The binder covered a surface of Flavobacterium phosphoglycerate mutase made largely of loops and helices, where charged and polar side chains lay among a few hydrophobic ones. All structures and binding effects described here were computed, and none was measured.

The target's sequence was: MKNIIFLLIINFCFASLVHSQNNVNSKDFSKEKTITKIILVRHAEKEKDGTKNPALSIEGEERAKKLAFMLNDFSIDRLYATPYLRTQKTLGVISDKKKIEITNYDARDVEFAKNIVKKEQGKTIVIAGHSNTIPALVNQFIGSYKYKELSEEEYGKLWIITFVNNELVDCSLFNY

The starting design, a two-helix minibinder of 69 residues, was: GEEEEEMEKEEEEIVEELLQLIAELTFVAILLANPGGLSEEEVAELREIYEYLRLAVILTYNFYRAMNS

Backbone model:
């Protein structure tokens, strides 16, 4: 039996102590507002070729173009996708047009939602994932269980989440 | 082909990870159900670990399903 649980408990205790020490009585007298926007999408329609890592179908390629057109006037700073062809290709038109490389992320990362708001503070980012992982990630950003999994047939949902000074102020859902 | 075999190995590794997370979650749940001897602070810390593991189980399971969808 490995003591993984014991290590998790110890690490959590140390992290709590360090965080508490850094909680000095300081007010942020800055009047600047830092606006962070996180745009989340499920991958576009996939090719039905029986493989585990299909690329986009013709319909999916058209949807990727629609996404890029909709977001054309945004100043996009970062693109994130899971390491699958369908999620990568969904952001591919944006990536090529705006010359932004797609950064892989791990949908299993419990800390991703918390860390990304701070890491990408003041920026606009796009995150592509899957019918079940994207609504779950939205729920993590908003801190409540509001959105259910998308059905297999549901494409074209787009969330925009806005943070000001790392605090949630809005979450909107669109269709494209 | 070899690509499908490599993805099947990755799938097996995800299942193993999921089972390990469930075991850890179960262990923490048992401690929280029988907290005698633990301080309020220690119980609060265990609750945070519990929620971490619960989310990790959910995310890992969702990832496993996404591999097959």
């Amino acid at each position: 039996m490995k003591n993984i649980i014991f290590l998790l408990i110890i690490n959590f205790c140390f992290a709590s102590l360090v965080h508490s020490q850094n909680n000095v009585n300081s007010k942020d007298f800055s009047k600047e507002k830092t606006i962070t926007k996180i745009i989340l999408v499920r991958h576009a329609e996939k090719e039905k070729d029986g493989t585990k890592n299909p690329a986009l179908s013709i319909e999916g390629e058209e949807r990727a173009k629609k996404l890029a057109f909709m977001l054309n006037d945004f100043s996009i700073d970062r693109l994130y996708a899971t390491p699958y062809l369908r999620t990568q290709k969904t952001l591919g038109v944006i990536s090529d047009k705006k010359k932004i490389e797609i950064t892989n992320y791990d949908a299993r990362d419990v800390e991703f939602a918390k860390n990304i708001v701070k890491k990408e503070q003041g920026k606009t980012i796009v995150i592509a994932g899957h019918s079940n992982t994207i609504p779950a990630l939205v729920n993590q950003f908003i801190g409540s269980y509001k959105y259910k999994e998308l059905s297999e047939e549901e494409y074209g949902k787009l969330w925009i989440i806005t943070f000001v000074n790392n605090e949630l102020v809005d979450c909107s859902l669109f269709n494209y | 082909g070899e690509e499908e075999e490599e993805m099947e190995k990755e799938e097996e590794e995800i299942v193993e990870e999921l089972l390990q997370l469930i075991a850890e979650l179960t262990f923490v749940a048992i401690l929280l159900a029988n907290p005698g001897g633990l301080s309020e602070e220690e119980v609060a810390e265990l609750r945070e670990i519990y929620e971490y593991l619960r989310l990790a189980v959910i995310l890992t399971y969702n990832f496993y399903r996404a591999m097959n969808s």

Its first helix formed salt bridges from Glu11 and Glu17 to the target's Lys52 and Arg108, while its second ran past the target's Val110 toward Arg86. Each round made swaps in the template, the best binder so far.

Round 1 changed glutamate 24 to methionine and isoleucine 49 to tyrosine, and predicted binding stayed about the same. The old residues had rested against the target's Ile4, Ile5 and Ile9; in a shifted pose, neither replacement found a lasting partner. That patch apparently contributed little, and the starting design remained the template.

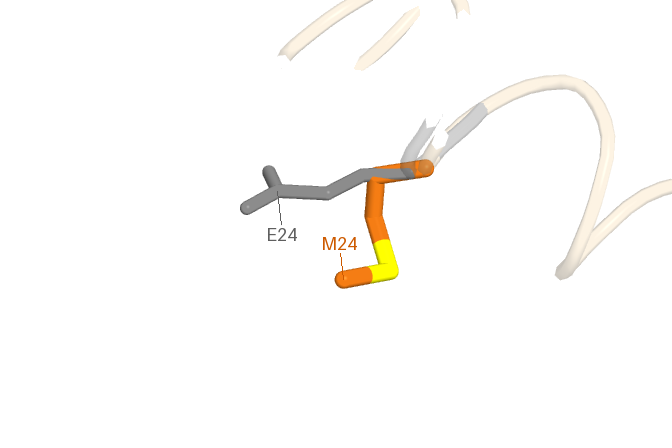
Glutamate 24 (gray) to methionine (orange), with no target residue (blue in other close-ups) near enough to draw. Throughout, dashed lines are the polar contacts of just the one model drawn; a bond that most other predictions lack is treated as absent in the text.

In round 2, isoleucine 14 to glutamate and methionine 67 to glutamine gave a design predicted to bind more weakly. Ile14 had grazed the target's Arg108, and Met67 its Lys52 and Tyr84. The variant could not be placed reliably, so its contacts offered no explanation.

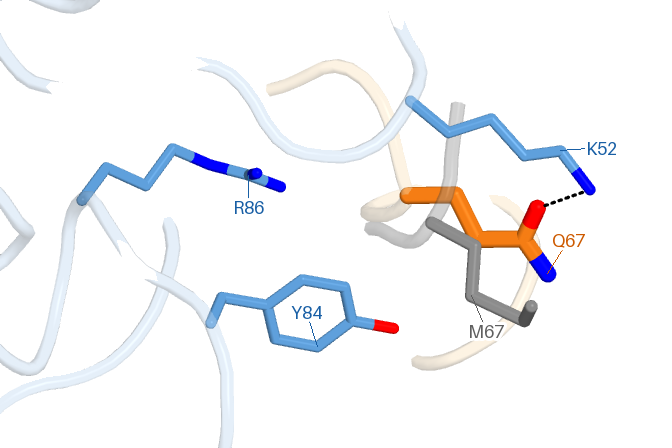
Methionine 67 to glutamine, with target Lys52, Tyr84 and Arg86.

Round 3 changed isoleucine 14 to valine and serine 69 to aspartate. The result was predicted to bind more tightly and became the template. Val14 still only brushed the target's Arg108. Ser69 had bonded through its backbone to the target's Lys46 and Arg86, whereas Asp69 formed a salt bridge with target Arg42 and hydrogen bonds with His43 and Ser131. A carboxylate plausibly suited this cluster of positive charges and hydrogen-bond donors. The binder's Glu4 also engaged target Lys52.

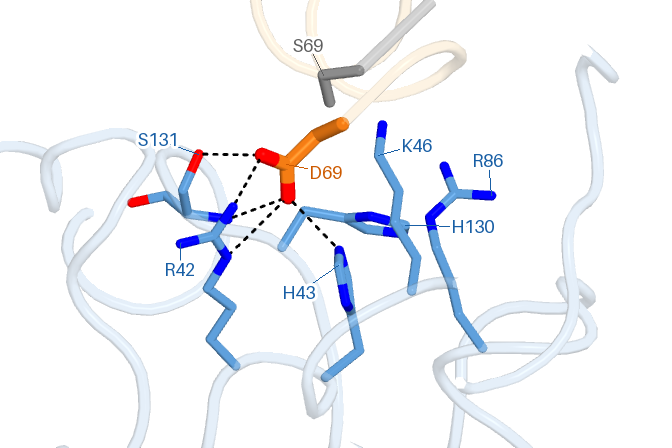
Serine 69 to aspartate, with target Arg42, His43, Arg86 and Ser131.

Round 4 combined glutamate 4 to methionine, glutamate 42 to isoleucine and aspartate 69 to serine, and was predicted to bind much more weakly. Met4 lost the target's Thr51 and Lys52, while Ser69 held only a backbone bond to target Lys46. Binder position 42 had no regular partner in either form. The pose shifted, perhaps because both ends of the chain had loosened together.

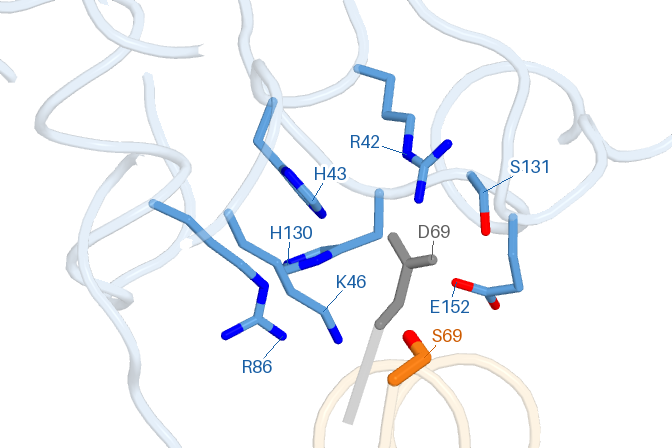
Aspartate 69 to serine, with target Arg42, His43 and Lys46.

With glutamate 48 to alanine and aspartate 69 to histidine, round 5 was predicted to bind more weakly. Ala48 gained contact with the target's Phe12, but His69 lacked the bonds to target Arg42, His43 and Ser131, and the binder's Glu4 disengaged. A bulky, mostly neutral ring was probably a poor substitute for a small anion.

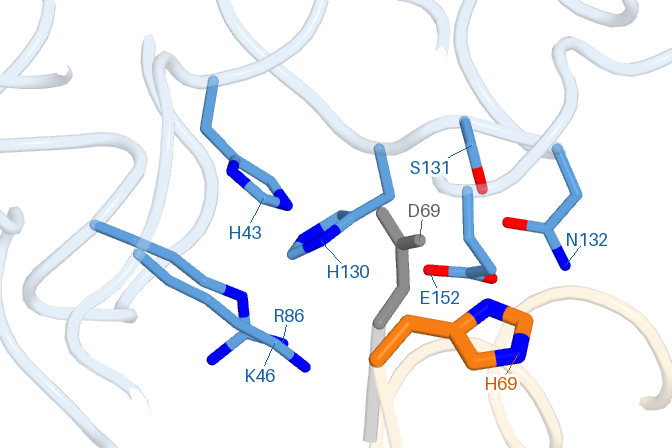
Aspartate 69 to histidine, with target Lys46, Arg86 and Glu152.

Round 6 paired methionine 7 to glutamate with aspartate 69 to serine, and predicted binding weakened. Met7 had laid its flexible, nonpolar chain against the target's Lys52, Asn53 and Tyr84; glutamate kept only Lys52. Ser69 again lacked the salt bridge, and the pose moved.

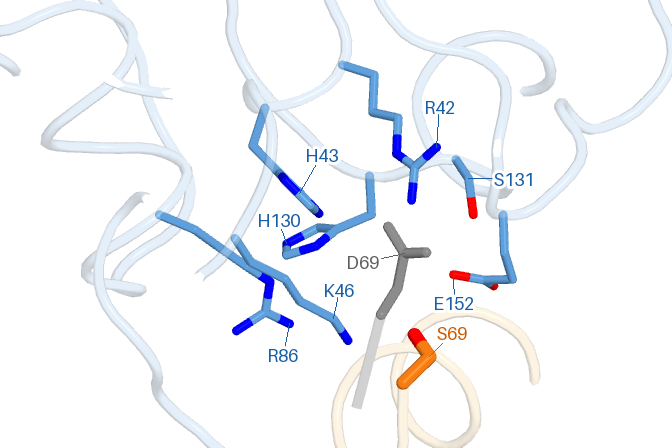
Aspartate 69 to serine, with target Arg42, Lys46 and Ser131.

Round 7 changed methionine 7 to glutamate, tyrosine 52 to lysine and aspartate 69 to glutamine. This design was predicted to bind more weakly. The new lysine traded contact with target Val110 for a salt bridge to Glu111, and the binder's Glu7 again reached only target Lys52. Gln69 could bond to the target's Ser131 but had no charge to offer Arg42.

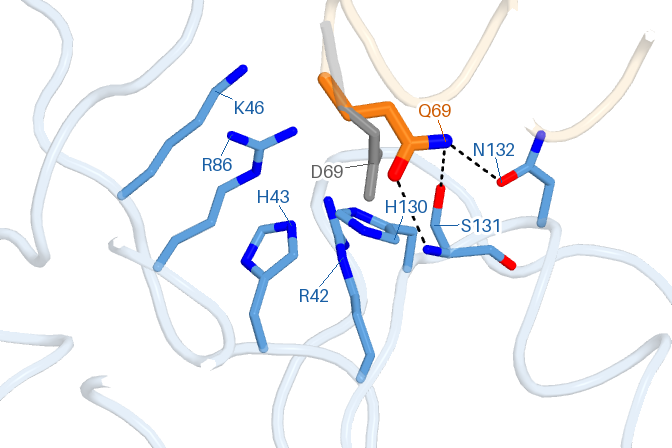
Aspartate 69 to glutamine, with target Arg42, Lys46 and Ser131.

Round 8 changed glutamate 4 to aspartate, asparagine 62 to aspartate and phenylalanine 63 to tryptophan. It was predicted to bind more tightly, and all three swaps entered the template. Phe63 had leaned on the target's Arg108; the larger indole also reached Thr82, Tyr84, Ala107 and His130. Asp4 and Asp62 preserved their predecessors' contacts, although Asp62 sat near the like charge of target Glu149. Broader aromatic packing was the likeliest benefit, but no variant isolated it.

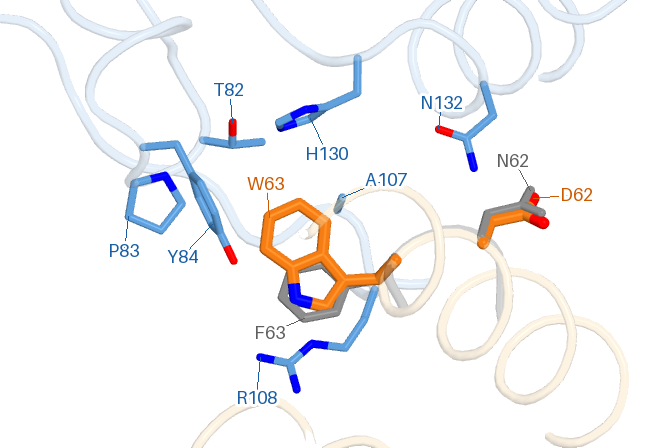
Phenylalanine 63 to tryptophan and asparagine 62 to aspartate, with target Tyr84, Arg108, His130 and Asn132.

Glutamate 3 to aspartate and arginine 65 to lysine, in round 9, weakened predicted binding. Asp3, one methylene shorter, lost the hydrogen bond to the target's Asn53. Lys65 kept the salt bridge to target Glu149. Both swaps conserved charge, suggesting that reach or geometry also mattered.

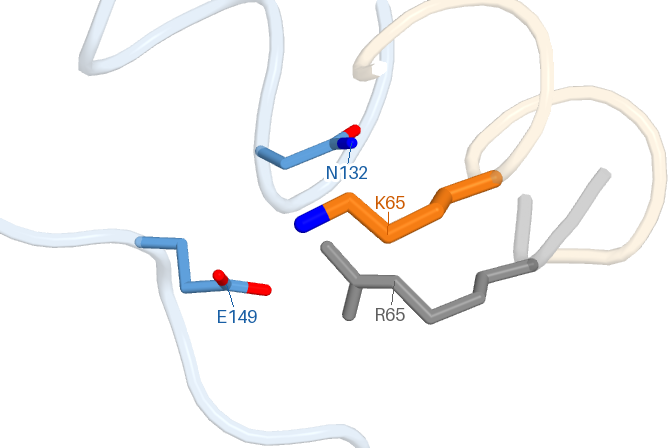
Arginine 65 to lysine, with target Asn132 and Glu149.

Round 10 changed glutamate 17 to valine, leucine 59 to isoleucine and arginine 65 to glutamine, and was predicted to bind far more weakly. Ile59 still lay against the target's Arg108 and Val110, but the other swaps removed the salt bridges to target Arg108 and Glu149. Losing both ion pairs probably accounted for much of the decline.

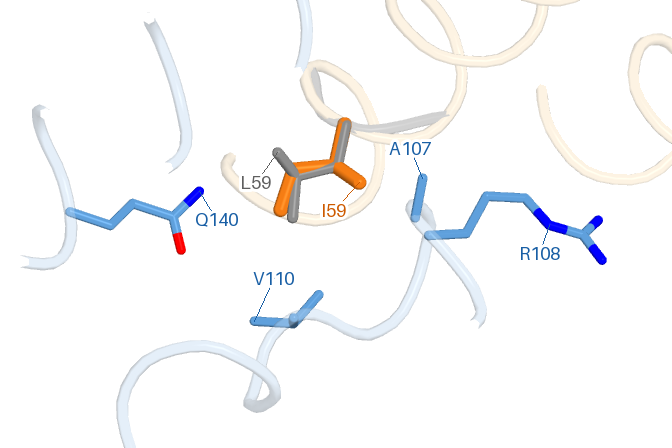
Leucine 59 to isoleucine, with target Arg108 and Val110.

In round 11, glutamate 3 to glutamine and aspartate 69 to glutamine produced a design predicted to bind more weakly. Gln3 merely skimmed the target's Asn53, where glutamate had made a hydrogen bond. Gln69 bonded to target Ser131 and Asn132 but lost Arg42 and His43. Neutral amides seemed unable to replace the acids.

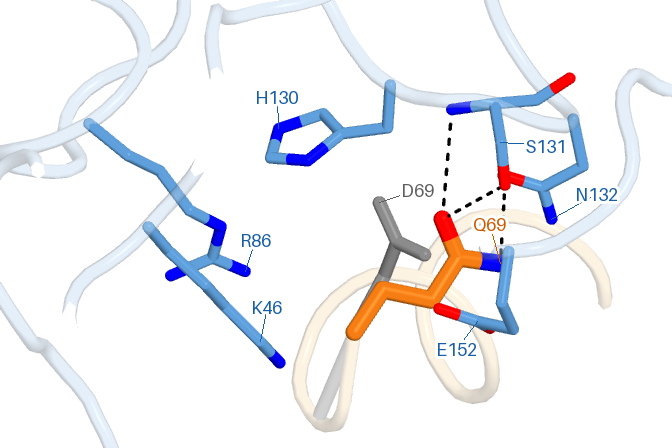
Aspartate 69 to glutamine, with target Lys46, Arg86, Ser131 and Asn132.

Round 12 changed glutamate 17 to tyrosine and asparagine 68 to tryptophan, and predicted binding fell sharply. Tyr17 gave up the salt bridge to the target's Arg108. Trp68 kept a backbone bond to target Lys46 and settled against Lys52, while the binder's Asp4 lost its hold on that loop, possibly disturbed by the large ring.

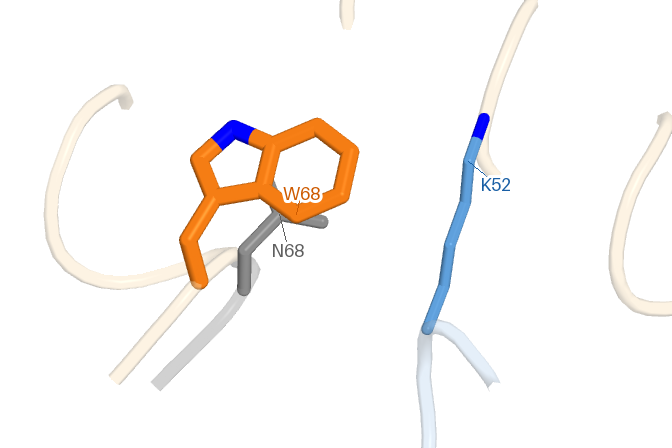
Asparagine 68 to tryptophan, with target Lys52.

Round 13 combined valine 14 to alanine, alanine 56 to isoleucine and asparagine 68 to aspartate, and was predicted to bind much more weakly. Local contacts explained little: Ala14 lost a faint touch on target Arg108, Ile56 still grazed target Val110, and Asp68 kept its backbone bond. The cost may have been indirect, since the binder's Trp63 came away from target Thr82 and Tyr84.

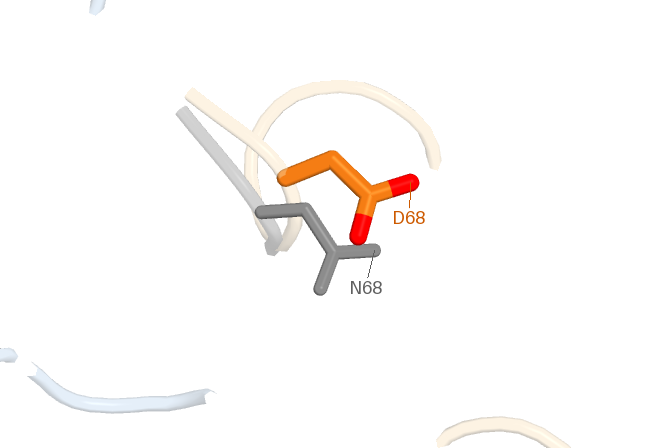
Asparagine 68 to aspartate, with no target residue near enough to draw.

Round 14 changed tyrosine 52 to lysine, alanine 56 to glutamine and aspartate 69 to glutamine. The variant was predicted to bind more weakly. The lysine again left the target's Val110 to pair with Glu111, and the binder's Gln56 came to rest on Val110. These gains apparently did not offset the bonds that position 69 lost to target Arg42 and His43.

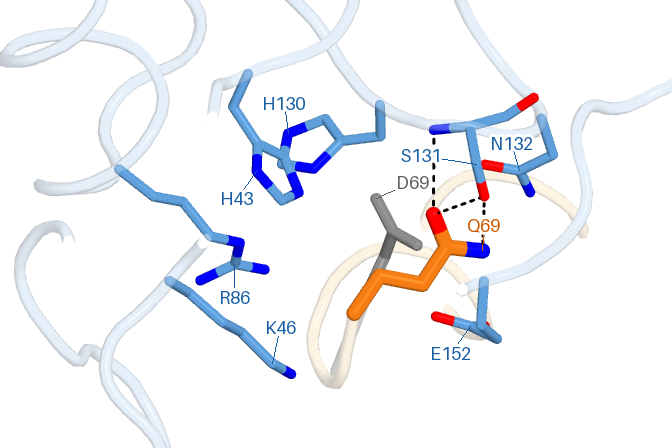
Aspartate 69 to glutamine, with target His43, Lys46, Arg86 and Ser131.

With threonine 26 to arginine and tyrosine 52 to tryptophan, round 15 was predicted to bind more tightly and became the template. Trp52 kept the tyrosine's contact with target Val110 and added a hydrogen bond to Glu111. An indole offers both a nonpolar face and an NH donor, which plausibly suited these neighbors. Binder position 26 made no persistent contact before or after, though an effect of its new charge could not be excluded.

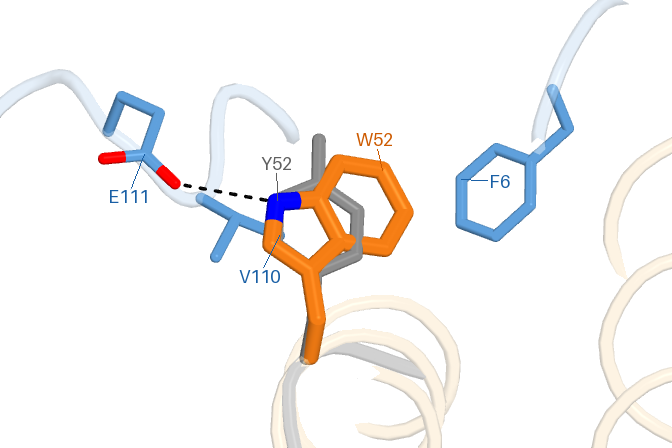
Tyrosine 52 to tryptophan, with target Phe6, Val110 and Glu111.

Round 16 changed glutamate 24 to proline and aspartate 69 to asparagine, giving weaker predicted binding. Asn69, similar in size but uncharged, lost the salt bridge to target Arg42 and only brushed its former hydrogen-bond partners. This pointed again to charge, although Pro24, off the interface like the glutamate before it, may have strained the first helix.

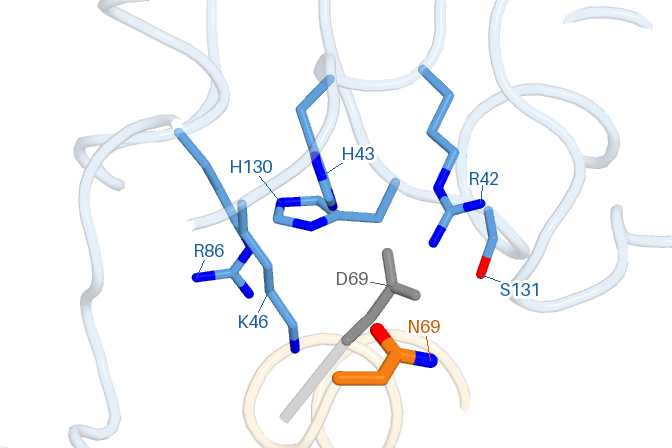
Aspartate 69 to asparagine, with target Arg42, His43 and Ser131.

Glutamine 20 to methionine and glutamate 45 to threonine, in round 17, left predicted binding essentially unchanged. Met20 stayed off the interface, and Thr45 gained contact with the target's Ile9 to no evident benefit. Neither swap was kept.

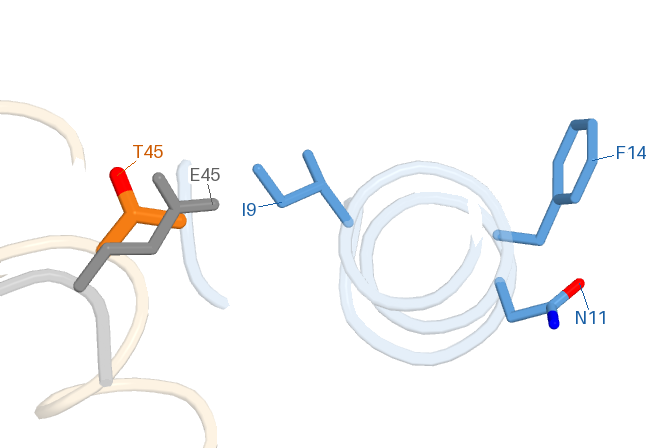
Glutamate 45 to threonine, with target Ile9, Asn11 and Phe14.

Round 18 changed glutamate 8 to glutamine and glutamate 24 to lysine, and was predicted to bind about as tightly as the template, which was retained. Gln8 hydrogen-bonded to the target's Lys52, against which glutamate had simply rested, and Lys24 found no steady partner.

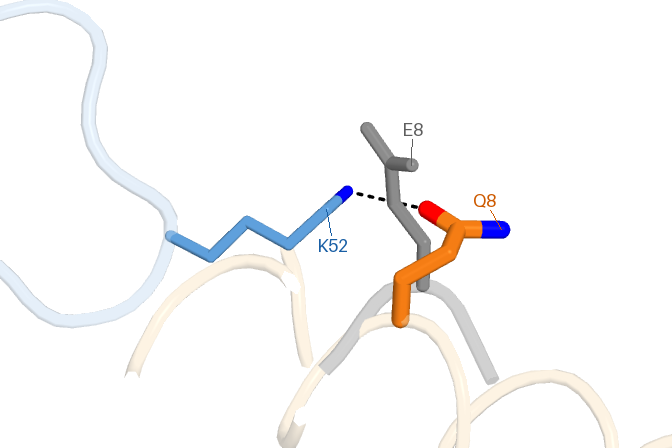
Glutamate 8 to glutamine, with target Lys52.

The best design came from round 15. It carried Asp4, Val14, Arg26, Trp52, Asp62, Trp63 and Asp69 and, with a confidently modelled interface, was predicted to bind far more tightly than the starting design.

Its sequence was: GEEDEEMEKEEEEVVEELLQLIAELRFVAILLANPGGLSEEEVAELREIYEWLRLAVILTYDWYRAMND

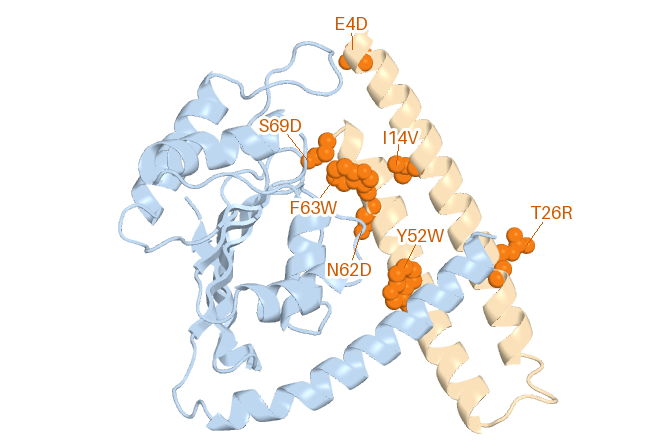
The final complex, with the target pale blue, the binder pale orange and side chains changed from the start as orange spheres.

The predictions most consistently favored aspartate at binder position 69, facing the target's Arg42, His43 and Ser131; every variant that replaced it fared worse, though always alongside other swaps. They also favored designs with tryptophan at 63, against target Tyr84 and Arg108, and at 52, beside target Val110 and Glu111. Support appeared to come from the binder's Glu17 and Arg65, paired with target Arg108 and Glu149, and from acids at 3 and 4 and methionine at 7 along the target's Lys52 loop. The changes to avoid, by these predictions, were neutralizing those salt bridges, shortening Glu3, and disturbing the packing of Met7 or Trp63. Contacts with the target's hydrophobic N-terminal stretch seemed to offer little.